# Mutations in a nanobody against a bacterial DUF1801 domain-containing protein

The binder covers a largely helical surface of a bacterial DUF1801 domain-containing protein, where a hydrophobic patch lies beside a cluster of charged side chains. The binder is a 112-residue nanobody (VHH). All structures and binding outcomes are computational predictions, and none has been measured in an experiment.

Target sequence, possibly one domain of a longer protein: MGVREEISKIPKLKNIGLALIDYIESLYPGIIFELKTKRWVPSENFVTFTVQHARAQNIVISLRGNPKEFLEFEELPLREGMGYGAYTECTLERANQLPALAMHVRKAYELYSEGSTRDKKHPKITEI

Starting nanobody: EVQLVESGGGLVQAGGSLRLSCVASGISASELPVAWYRQPPGNERDWVATISFRGPNYADSVKGRFTVSRDNAKNTLYLQMNSLEPEDTATYYCWDFINSIWGQGTLVTVSS

A model of the two together, with the target as the first chain:
Amino acid sequence: MGVREEISKIPKLKNIGLALIDYIESLYPGIIFELKTKRWVPSENFVTFTVQHARAQNIVISLRGNPKEFLEFEELPLREGMGYGAYTECTLERANQLPALAMHVRKAYELYSEGSTRDKKHPKITEI
Amino acid sequence: EVQLVESGGGLVQAGGSLRLSCVASGISASELPVAWYRQPPGNERDWVATISFRGPNYADSVKGRFTVSRDNAKNTLYLQMNSLEPEDTATYYCWDFINSIWGQGTLVTVSS
């Protein structure tokens, strides 16, 4: 079972969740999602998500970066994640959260890339 | 410098059709991941559709009635809206995932 198949088990989030995965793949083409325990972890570990399709019907997102690095949006509250300021957490529950979440995923990707290498070339989304 | 400009909104009777345009400048629209949102009067922006390199996705409320497409020659994304209902009345926006920008919006009013 892949990440797209698990996201699809939440009808209200299926389409925007798939759009989020497409966006992540556009940031880093060839990225691989691997299920570790209950958490989907991409090969470039700047964002992880836990798909809760049984009762909660939501997706918990963990972002690399201190909450202070992220803009605040009313529709997508942020909270401190694990790692004592190393991670930020939020919950995807509604479709109107997707633009705010996409901005945060991009910010987390930028923070991750700065910590990984100064000279690393990433394919631009316009080059895919 | 990167801009999105929506157009094509207007007044239309229920059951009618309308095509919205989102013209990109400063960036190529071909393969650009874009979402369409709408904001009904007095309400939050609701997701309508997304088009990515894997194709389009639609909100259940518009599936079968709305279609997103690209015209690379015109650097434009379209939202074709058919079988319009009064509930579709809203200001429609396009969102650019790459540059994190909204267009300014185009108003669609569907009268019964």
């Amino acid at each position: 079972m892949g990440v797209r198949e698990e996201i699809s088990k939440i009808p209200k989030l299926k389409n925007i969740g798939l759009a989020l995965i497409d966006y992540i793949e556009s940031l880093y083409p060839g990225i691989i999602f691997e299920l570790k325990t209950k958490r989907w972890v991409p090969s470039e570990n700047f964002v992880t998500f836990t798909v809760q399709h049984a009762r909660a019907q939501n997706i918990v997102i963990s972002l690399r970066g201190n909450p202070k690095e992220f803009l605040e949006f009313e529709e997508l509250p942020l909270r401190e994640g694990m790692g004592y300021g190393a991670y930020t957490e939020c919950t995807l529950e509604r479709a109107n959260q997707l633009p705010a979440l996409a901005m945060h995923v991009r910010k987390a990707y930028e923070l991750y890339s700065e910590g990984s290498t100064r000279d690393k070339k990433h394919p631009k989304i316009t080059e895919i | 410098e990167v801009q999105l400009v929506e157009s094509g909104g207007g007044l239309v009777q229920a059951g009618g059709s309308l095509r919205l345009s989102c013209v990109a400048s400063g960036i190529s629209a071909s393969e650009l991941p874009v979402a369409w949102y709408r904001q009904p009067p007095g309400n939050e922006r609701d997701w309508v559709a997304t088009i990515s390199f894997r194709g389009p996705n639609y909100a259940d409320s518009v599936k079968g009635r709305f279609t997103v497409s690209r015209d690379n020659a015109k650097n434009t994304l379209y939202l074709q809206m058919n079988s319009l209902e009064p509930e579709d009345t809203a200001t429609y926006y396009c969102w650019d995932f790459i540059n994190s920008i909204w267009g300014q919006g185009t108003l669609v009013t569907v009268s019964s």

Numbering runs sequentially along each chain and follows no antibody scheme. Initially, CDR2 faces target R4, N15, A19, D22 and E25, while CDR3 covers target Y23, L98, P99, A102, M103 and R106. Framework residues add hydrogen bonds to target A95 and N96. Each candidate is built from and compared with the reference, the best design up to that point.

## E31K, S52R and R54K

Binder E31, in CDR1, has no persistent target contact. In CDR2, S52 hydrogen-bonds to target D22, and R54 forms salt bridges with target D22 and E25 while lying against the like-charged R4. The candidate is expected to be a much weaker binder, and the model cannot place it reliably. Crowding at position 52 or altered charge pairing at 54 could be responsible. The starting design remains the reference.

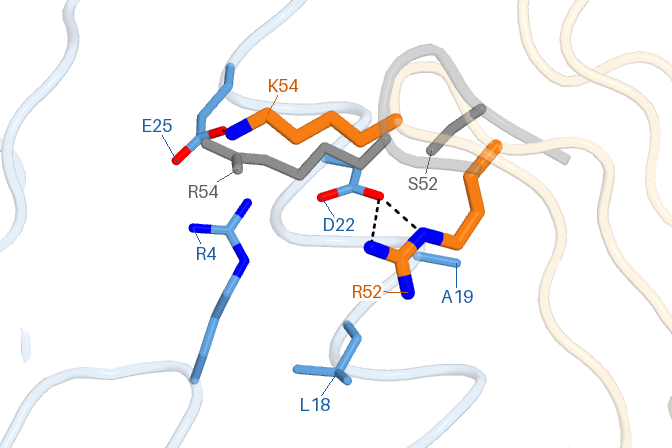
Close-up of R54K and S52R near target R4, D22 and E25, with old side chains gray, new ones orange and target residues blue. Dashes in these pictures mark polar contacts in a single prediction; a bond that most other predictions lack is treated as absent in the text.

## R54Y and F97L

R54 pairs with the target's acidic residues, and F97, in CDR3, rests against target Y23, L98 and A102. Predicted affinity decreases sharply, and neither mutation is kept. No dependable complex emerges. Tyrosine cannot form salt bridges and leucine offers less surface than phenylalanine, so either may contribute.

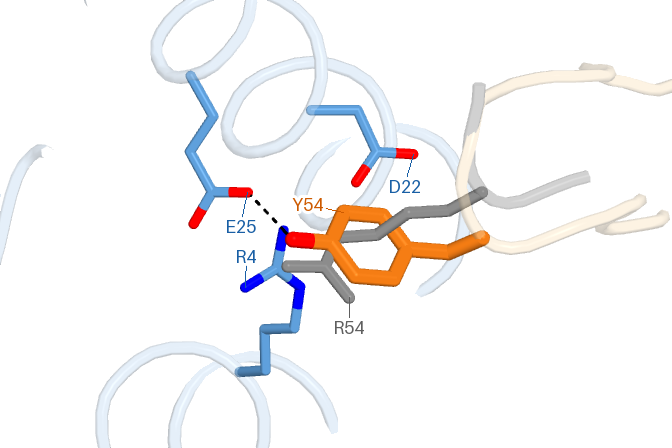
R54Y with target R4, D22 and E25.

## G55N

G55, in CDR2, makes no steady contact with the target. With asparagine here, the nanobody is expected to be a weaker binder, so glycine stays. N55 only grazes target D22, while binder F53 trades its contact with D22 for one with target S26. A small rearrangement of the loop may underlie the loss.

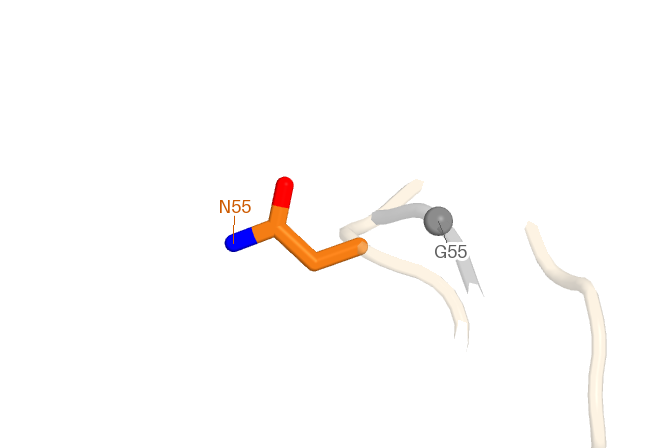
G55N, with no target residue close enough to be drawn.

## E31S

This mutation removes a negative charge from a CDR1 position with no lasting target contact. Predicted affinity increases, and the candidate becomes the reference. S31 does not engage the target either, but nearby binder P33 now lies against target Y23. Any benefit is probably indirect.

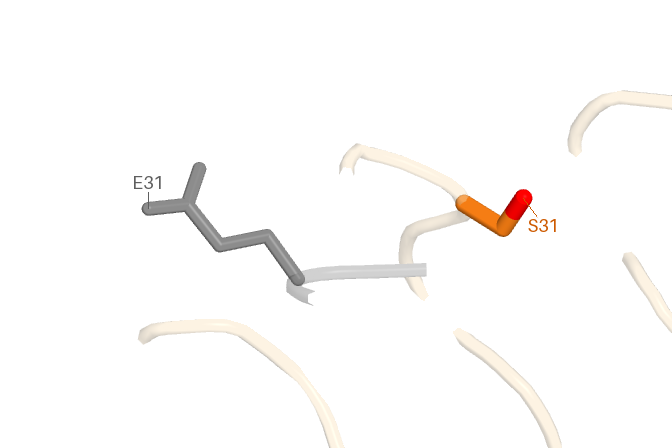
E31S, with the old binder laid onto the new pose and no target residue near enough to show.

## L32R, F97L and S100G

L32, in CDR1, brushes target S26, and F97 sits in the hydrophobic patch. S100, in CDR3, contacts target M103 and, in this reference, hydrogen-bonds to R106. A much weaker binder is expected, and the reference stands. The binding mode is uncertain, but a smaller side chain at 97 and none at 100 could leave CDR3 with too little hold.

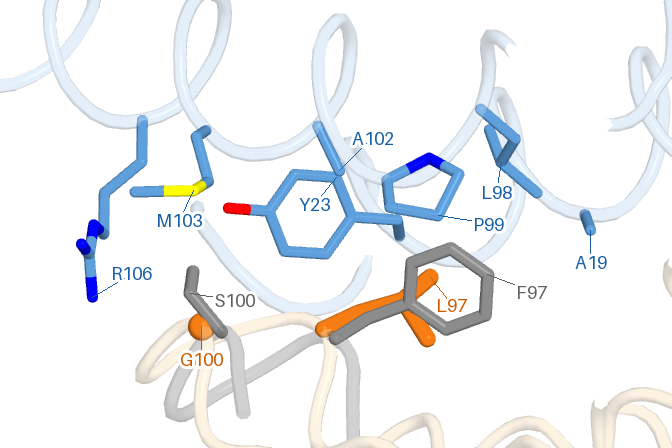
F97L and S100G beside target Y23, L98, A102, M103 and R106.

## R54K

Lysine keeps the positive charge with which R54 meets target D22 and E25. Predicted affinity decreases steeply, so arginine is retained. The model finds no convincing placement for the mutant. Charge alone appears insufficient: arginine's broad guanidinium group can share hydrogen bonds between carboxylates more readily than lysine's single amine.

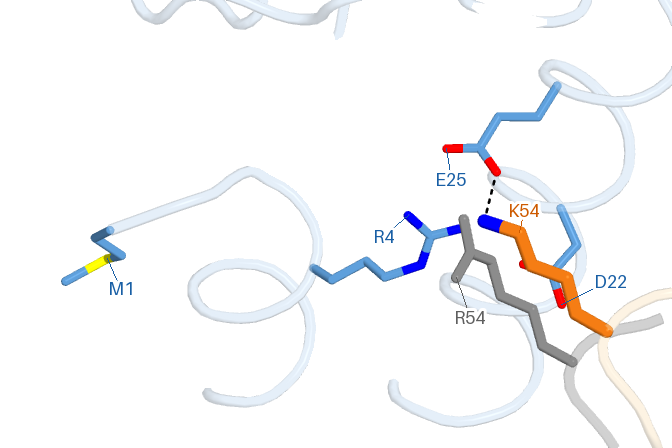
R54K among target M1, R4, D22 and E25.

## S52T and N57T

Both positions are in CDR2, where S52 hydrogen-bonds to target D22 and N57 leans on target N15. This candidate is expected to be a stronger binder and replaces the reference. The threonines preserve those interactions, while binder P33 loosens its contact with target Y23. The contacts do not explain the gain, although threonine's branched side chain may steady the loop while still supplying a hydroxyl.

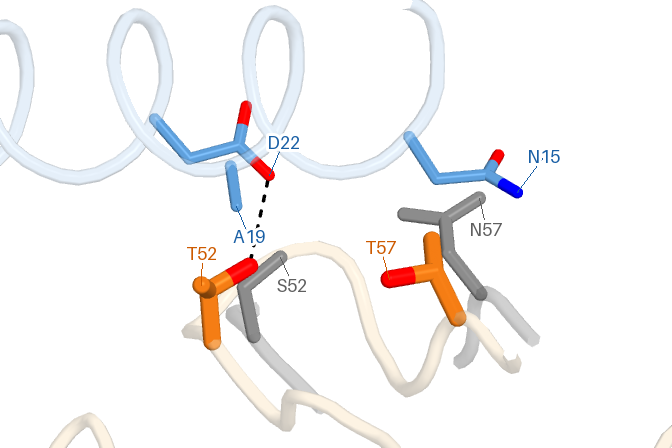
S52T and N57T facing target N15, A19 and D22.

## W95M, I98W and S100Q

In CDR3, W95 covers target P99 and M103, the backbone of I98 hydrogen-bonds to target R106, and S100 contacts M103 and R106. Predicted affinity decreases greatly, and all three mutations are dropped.

W98 reaches target Y23 and A102, but M95 loses P99 and Q100 loses the bond to R106. The nanobody also shifts, giving up framework bonds to target R94, A95 and N96 while making new contacts with L18, N96 and P99. The added bulk at 98 may not compensate for the ring lost at 95.

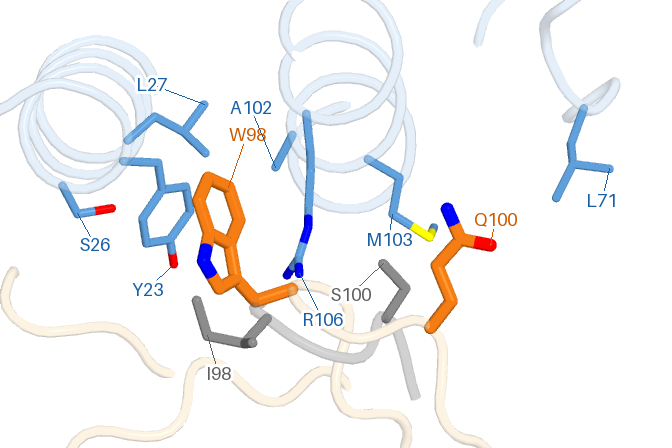
I98W and S100Q near target Y23, A102, M103 and R106.

## R54K with T52 and T57 present

Lysine again replaces the arginine that bridges target D22 and E25, now in the threonine-bearing loop. The result is expected to be a far weaker binder, leaving the reference unchanged. K54 keeps the salt bridge to E25 but loses the one to D22, and it remains near the positive charge of target R4. Binder F53 and T57 also slip away from target D22 and N15, respectively. The pairing with D22 may therefore help position the whole loop.

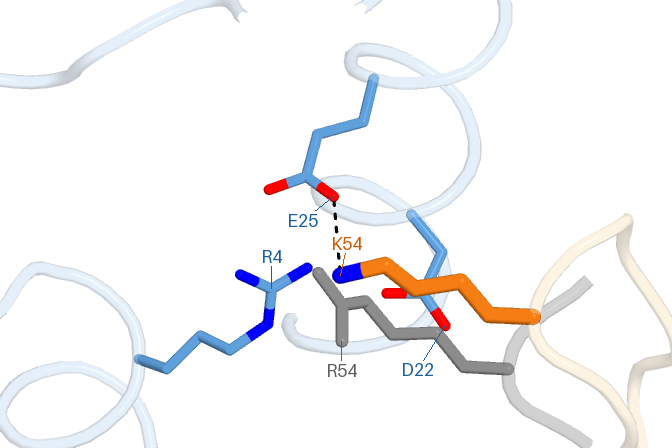
R54K in the threonine-bearing CDR2, with target R4, D22 and E25.

## G55N with T52 and T57 present

G55 has no persistent target contact in this reference either. Predicted affinity decreases markedly with asparagine, which is not carried forward. No trustworthy pose is available to explain the loss. Glycine's backbone freedom may suit the loop in this particular sequence context.

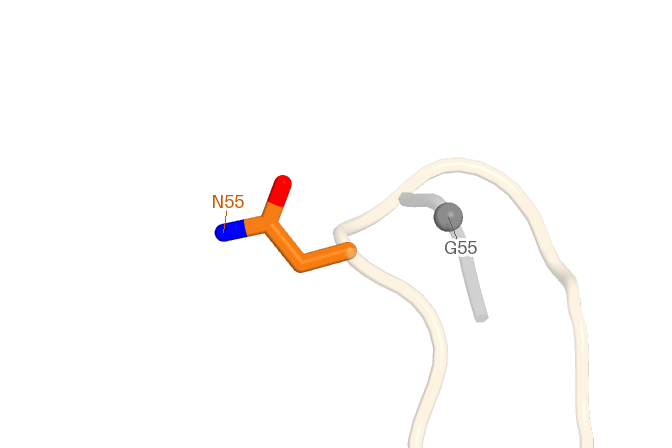
G55N in the threonine-bearing CDR2, with no target residue within drawing range.

## R54T and Y58R

R54 supplies the salt bridges to target D22 and E25, and Y58, also in CDR2, hydrogen-bonds through its backbone to target N15. The pair is expected to give a much weaker binder and is discarded. The complex is poorly defined. Threonine is short and uncharged, and an arginine further along the loop probably cannot take over the role of R54.

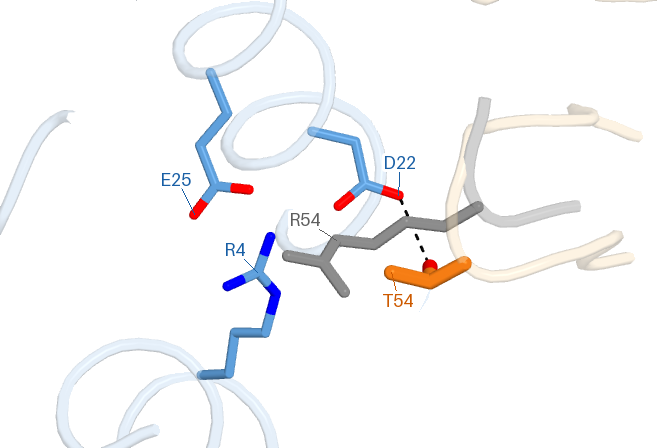
R54T opposite target R4, D22 and E25.

## F97M and S100E

F97 lies against target Y23, L98 and A102, while S100 touches M103 and bonds to R106. Predicted affinity decreases by a wide margin, so the reference holds.

E100 gains a salt bridge to target R106 and hydrogen bonds to Y23 and the M103 backbone. M97, however, contacts target A19 and Y23 and leaves L98 and A102, toward which binder W95 moves from M103. The new polar bonds may be too little to offset disturbed hydrophobic packing.

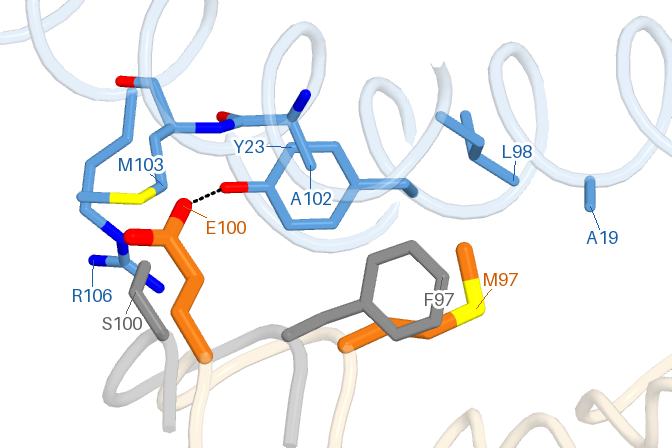
F97M and S100E with target A19, Y23, M103 and R106.

## S31E and T57N

These mutations restore two starting residues, at S31, which has no steady contact, and T57, which rests on target N15. Predicted affinity is essentially unchanged, and the reference keeps S31 and T57. E31 still makes no regular contact, and N57 still meets N15. Because this candidate differs from the start only by S52T, that mutation appears sufficient for the improvement so far.

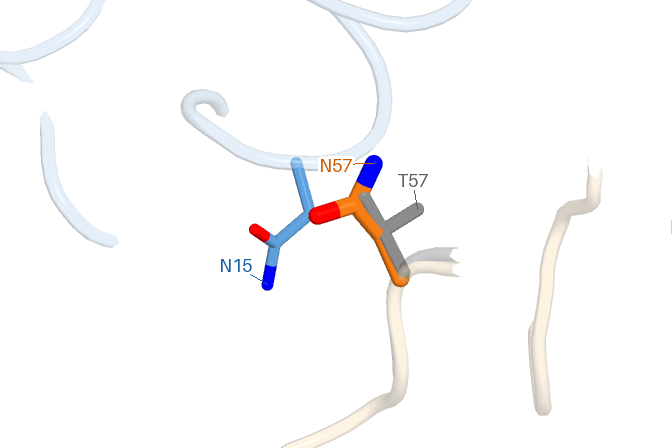
T57N next to target N15.

## P33K, R54W and W95A

P33, in CDR1, lightly touches target Y23, R54 pairs with D22 and E25, and W95 covers P99 and M103. This nanobody is expected to be a far weaker binder and is set aside. Its position on the target is unresolved. Removing the salt bridges and a large hydrophobic ring together plausibly disrupts both sides of the interface.

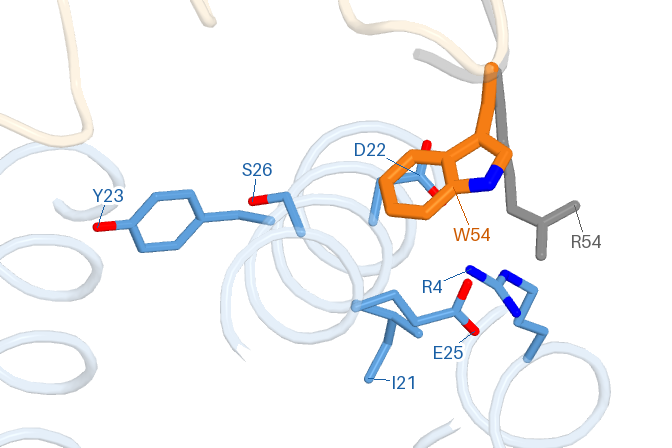
R54W laid onto the earlier design's pose, near target R4, D22 and E25.

## I98D and S100V

I98 bonds to target R106 through its backbone, and S100 bonds to R106 while touching M103. Predicted affinity decreases, and neither mutation is adopted. D98 retains the backbone bond but adds no salt bridge. V100 stays against M103 and, lacking a hydroxyl, loses the bond to R106. Binder W95 moves from target M103 to A102, and P33 settles against Y23. The cost may lie in the altered CDR3 packing or in placing a charge beside the hydrophobic patch.

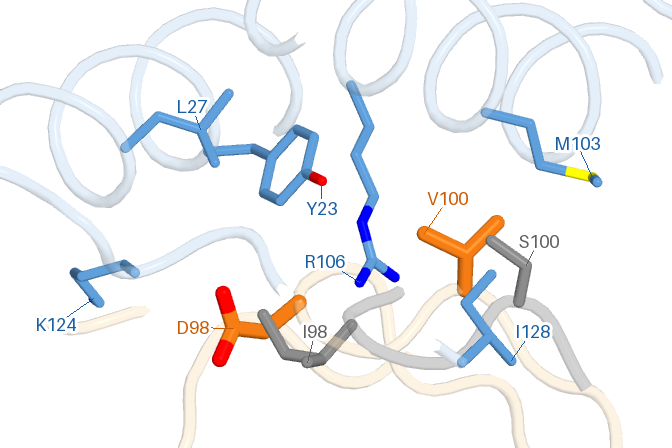
I98D and S100V near target Y23, M103 and R106.

## F53W, R54H and W95Y

F53, in CDR2, lies along target D22 and E25, R54 forms salt bridges with them, and W95 spans P99 and M103. The triple mutant is expected to be a much weaker binder, so the reference is retained. W53 and H54 make only glancing contacts, and Y95 reaches P99 but not M103. Histidine is shorter than arginine and mostly neutral, which likely accounts for the missing salt bridges.

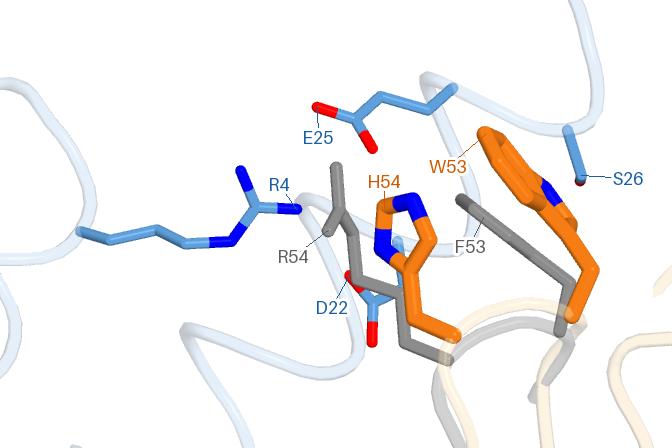
R54H and F53W with target R4, D22, E25 and S26.

## Y58N, W95F and F97V

Y58 makes a backbone bond to target N15, while W95 and F97 together cover the hydrophobic patch. Predicted affinity decreases severely, and the mutations are not kept. The model settles on no clear binding mode. All three side chains shrink, and those at 95 and 97 may no longer fill the space over the target helices.

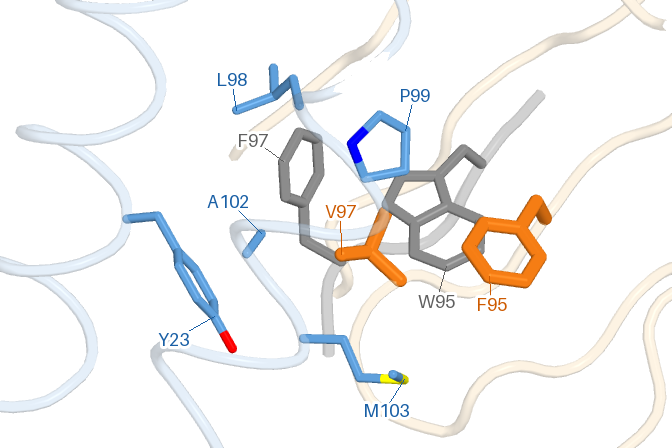
F97V and W95F over target Y23, L98, P99, A102 and M103.

## P33M, G55N and S100D

P33 just reaches target Y23, G55 has no steady contact, and S100 touches M103 and bonds to R106. The combination is expected to be a stronger binder and becomes the reference.

M33 sits against Y23, N55 skims target N15, and D100 keeps the M103 contact without bonding to R106. The nanobody shifts: binder A35 meets target P99 and W47 meets N96, while Y37 leaves A95 and P99. Binder E44 loses its salt bridge to target R94 and approaches the like-charged E74. Methionine's longer hydrophobic reach may help, but no mutation can be credited individually. G55N is unfavorable alone, so its acceptance here seems to depend on its partners or the new pose.

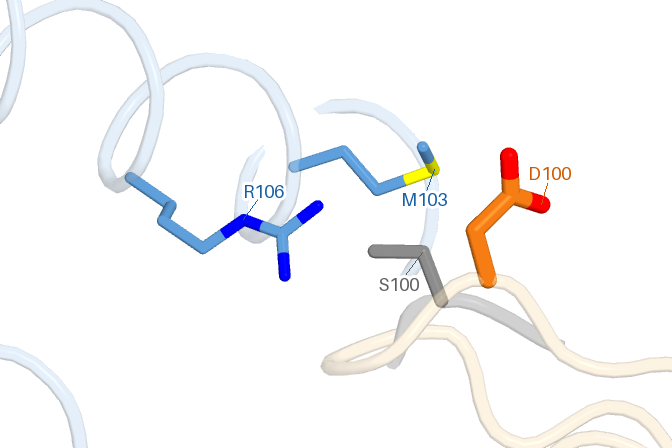
S100D beside target M103 and R106.

## The final design

The best design overall carries E31S, P33M, S52T, G55N, N57T and S100D. Its interface is modelled with confidence, and it is expected to be a much stronger binder than the start.

Final nanobody: EVQLVESGGGLVQAGGSLRLSCVASGISASSLMVAWYRQPPGNERDWVATITFRNPTYADSVKGRFTVSRDNAKNTLYLQMNSLEPEDTATYYCWDFINDIWGQGTLVTVSS

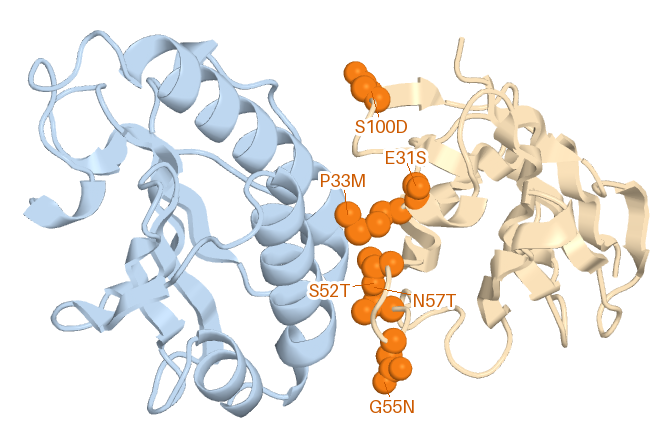
The whole final complex, with the target pale blue, the binder pale orange and side chains that differ from the start as orange spheres.

## What the predictions favor

At the charged cluster, the predictions favor arginine at binder position 54, paired with target D22 and, in the final pose, lying against L18 and A19. Every candidate that replaces it has much lower predicted affinity, even when lysine is the only change. Nearby, position 52 favors a small threonine, which ends up against target A19.

At the hydrophobic patch, the favored designs keep large aromatic side chains: W95 against target F73, P99 and M103, and F97 against P99 and A102. Binder M33 and I98 contact target Y23, the I98 backbone bonds to R106, and framework W47 covers target A95 and N96. Smaller residues at 95 or 97 appear best avoided, though they are tested only alongside other mutations.

Positions 31 and 57 look more tolerant, and a short side chain such as serine or aspartate fits at 100. The predictions disfavor G55N on its own, and they do not reward extra polar bonds to target R106 when these come with disrupted hydrophobic packing.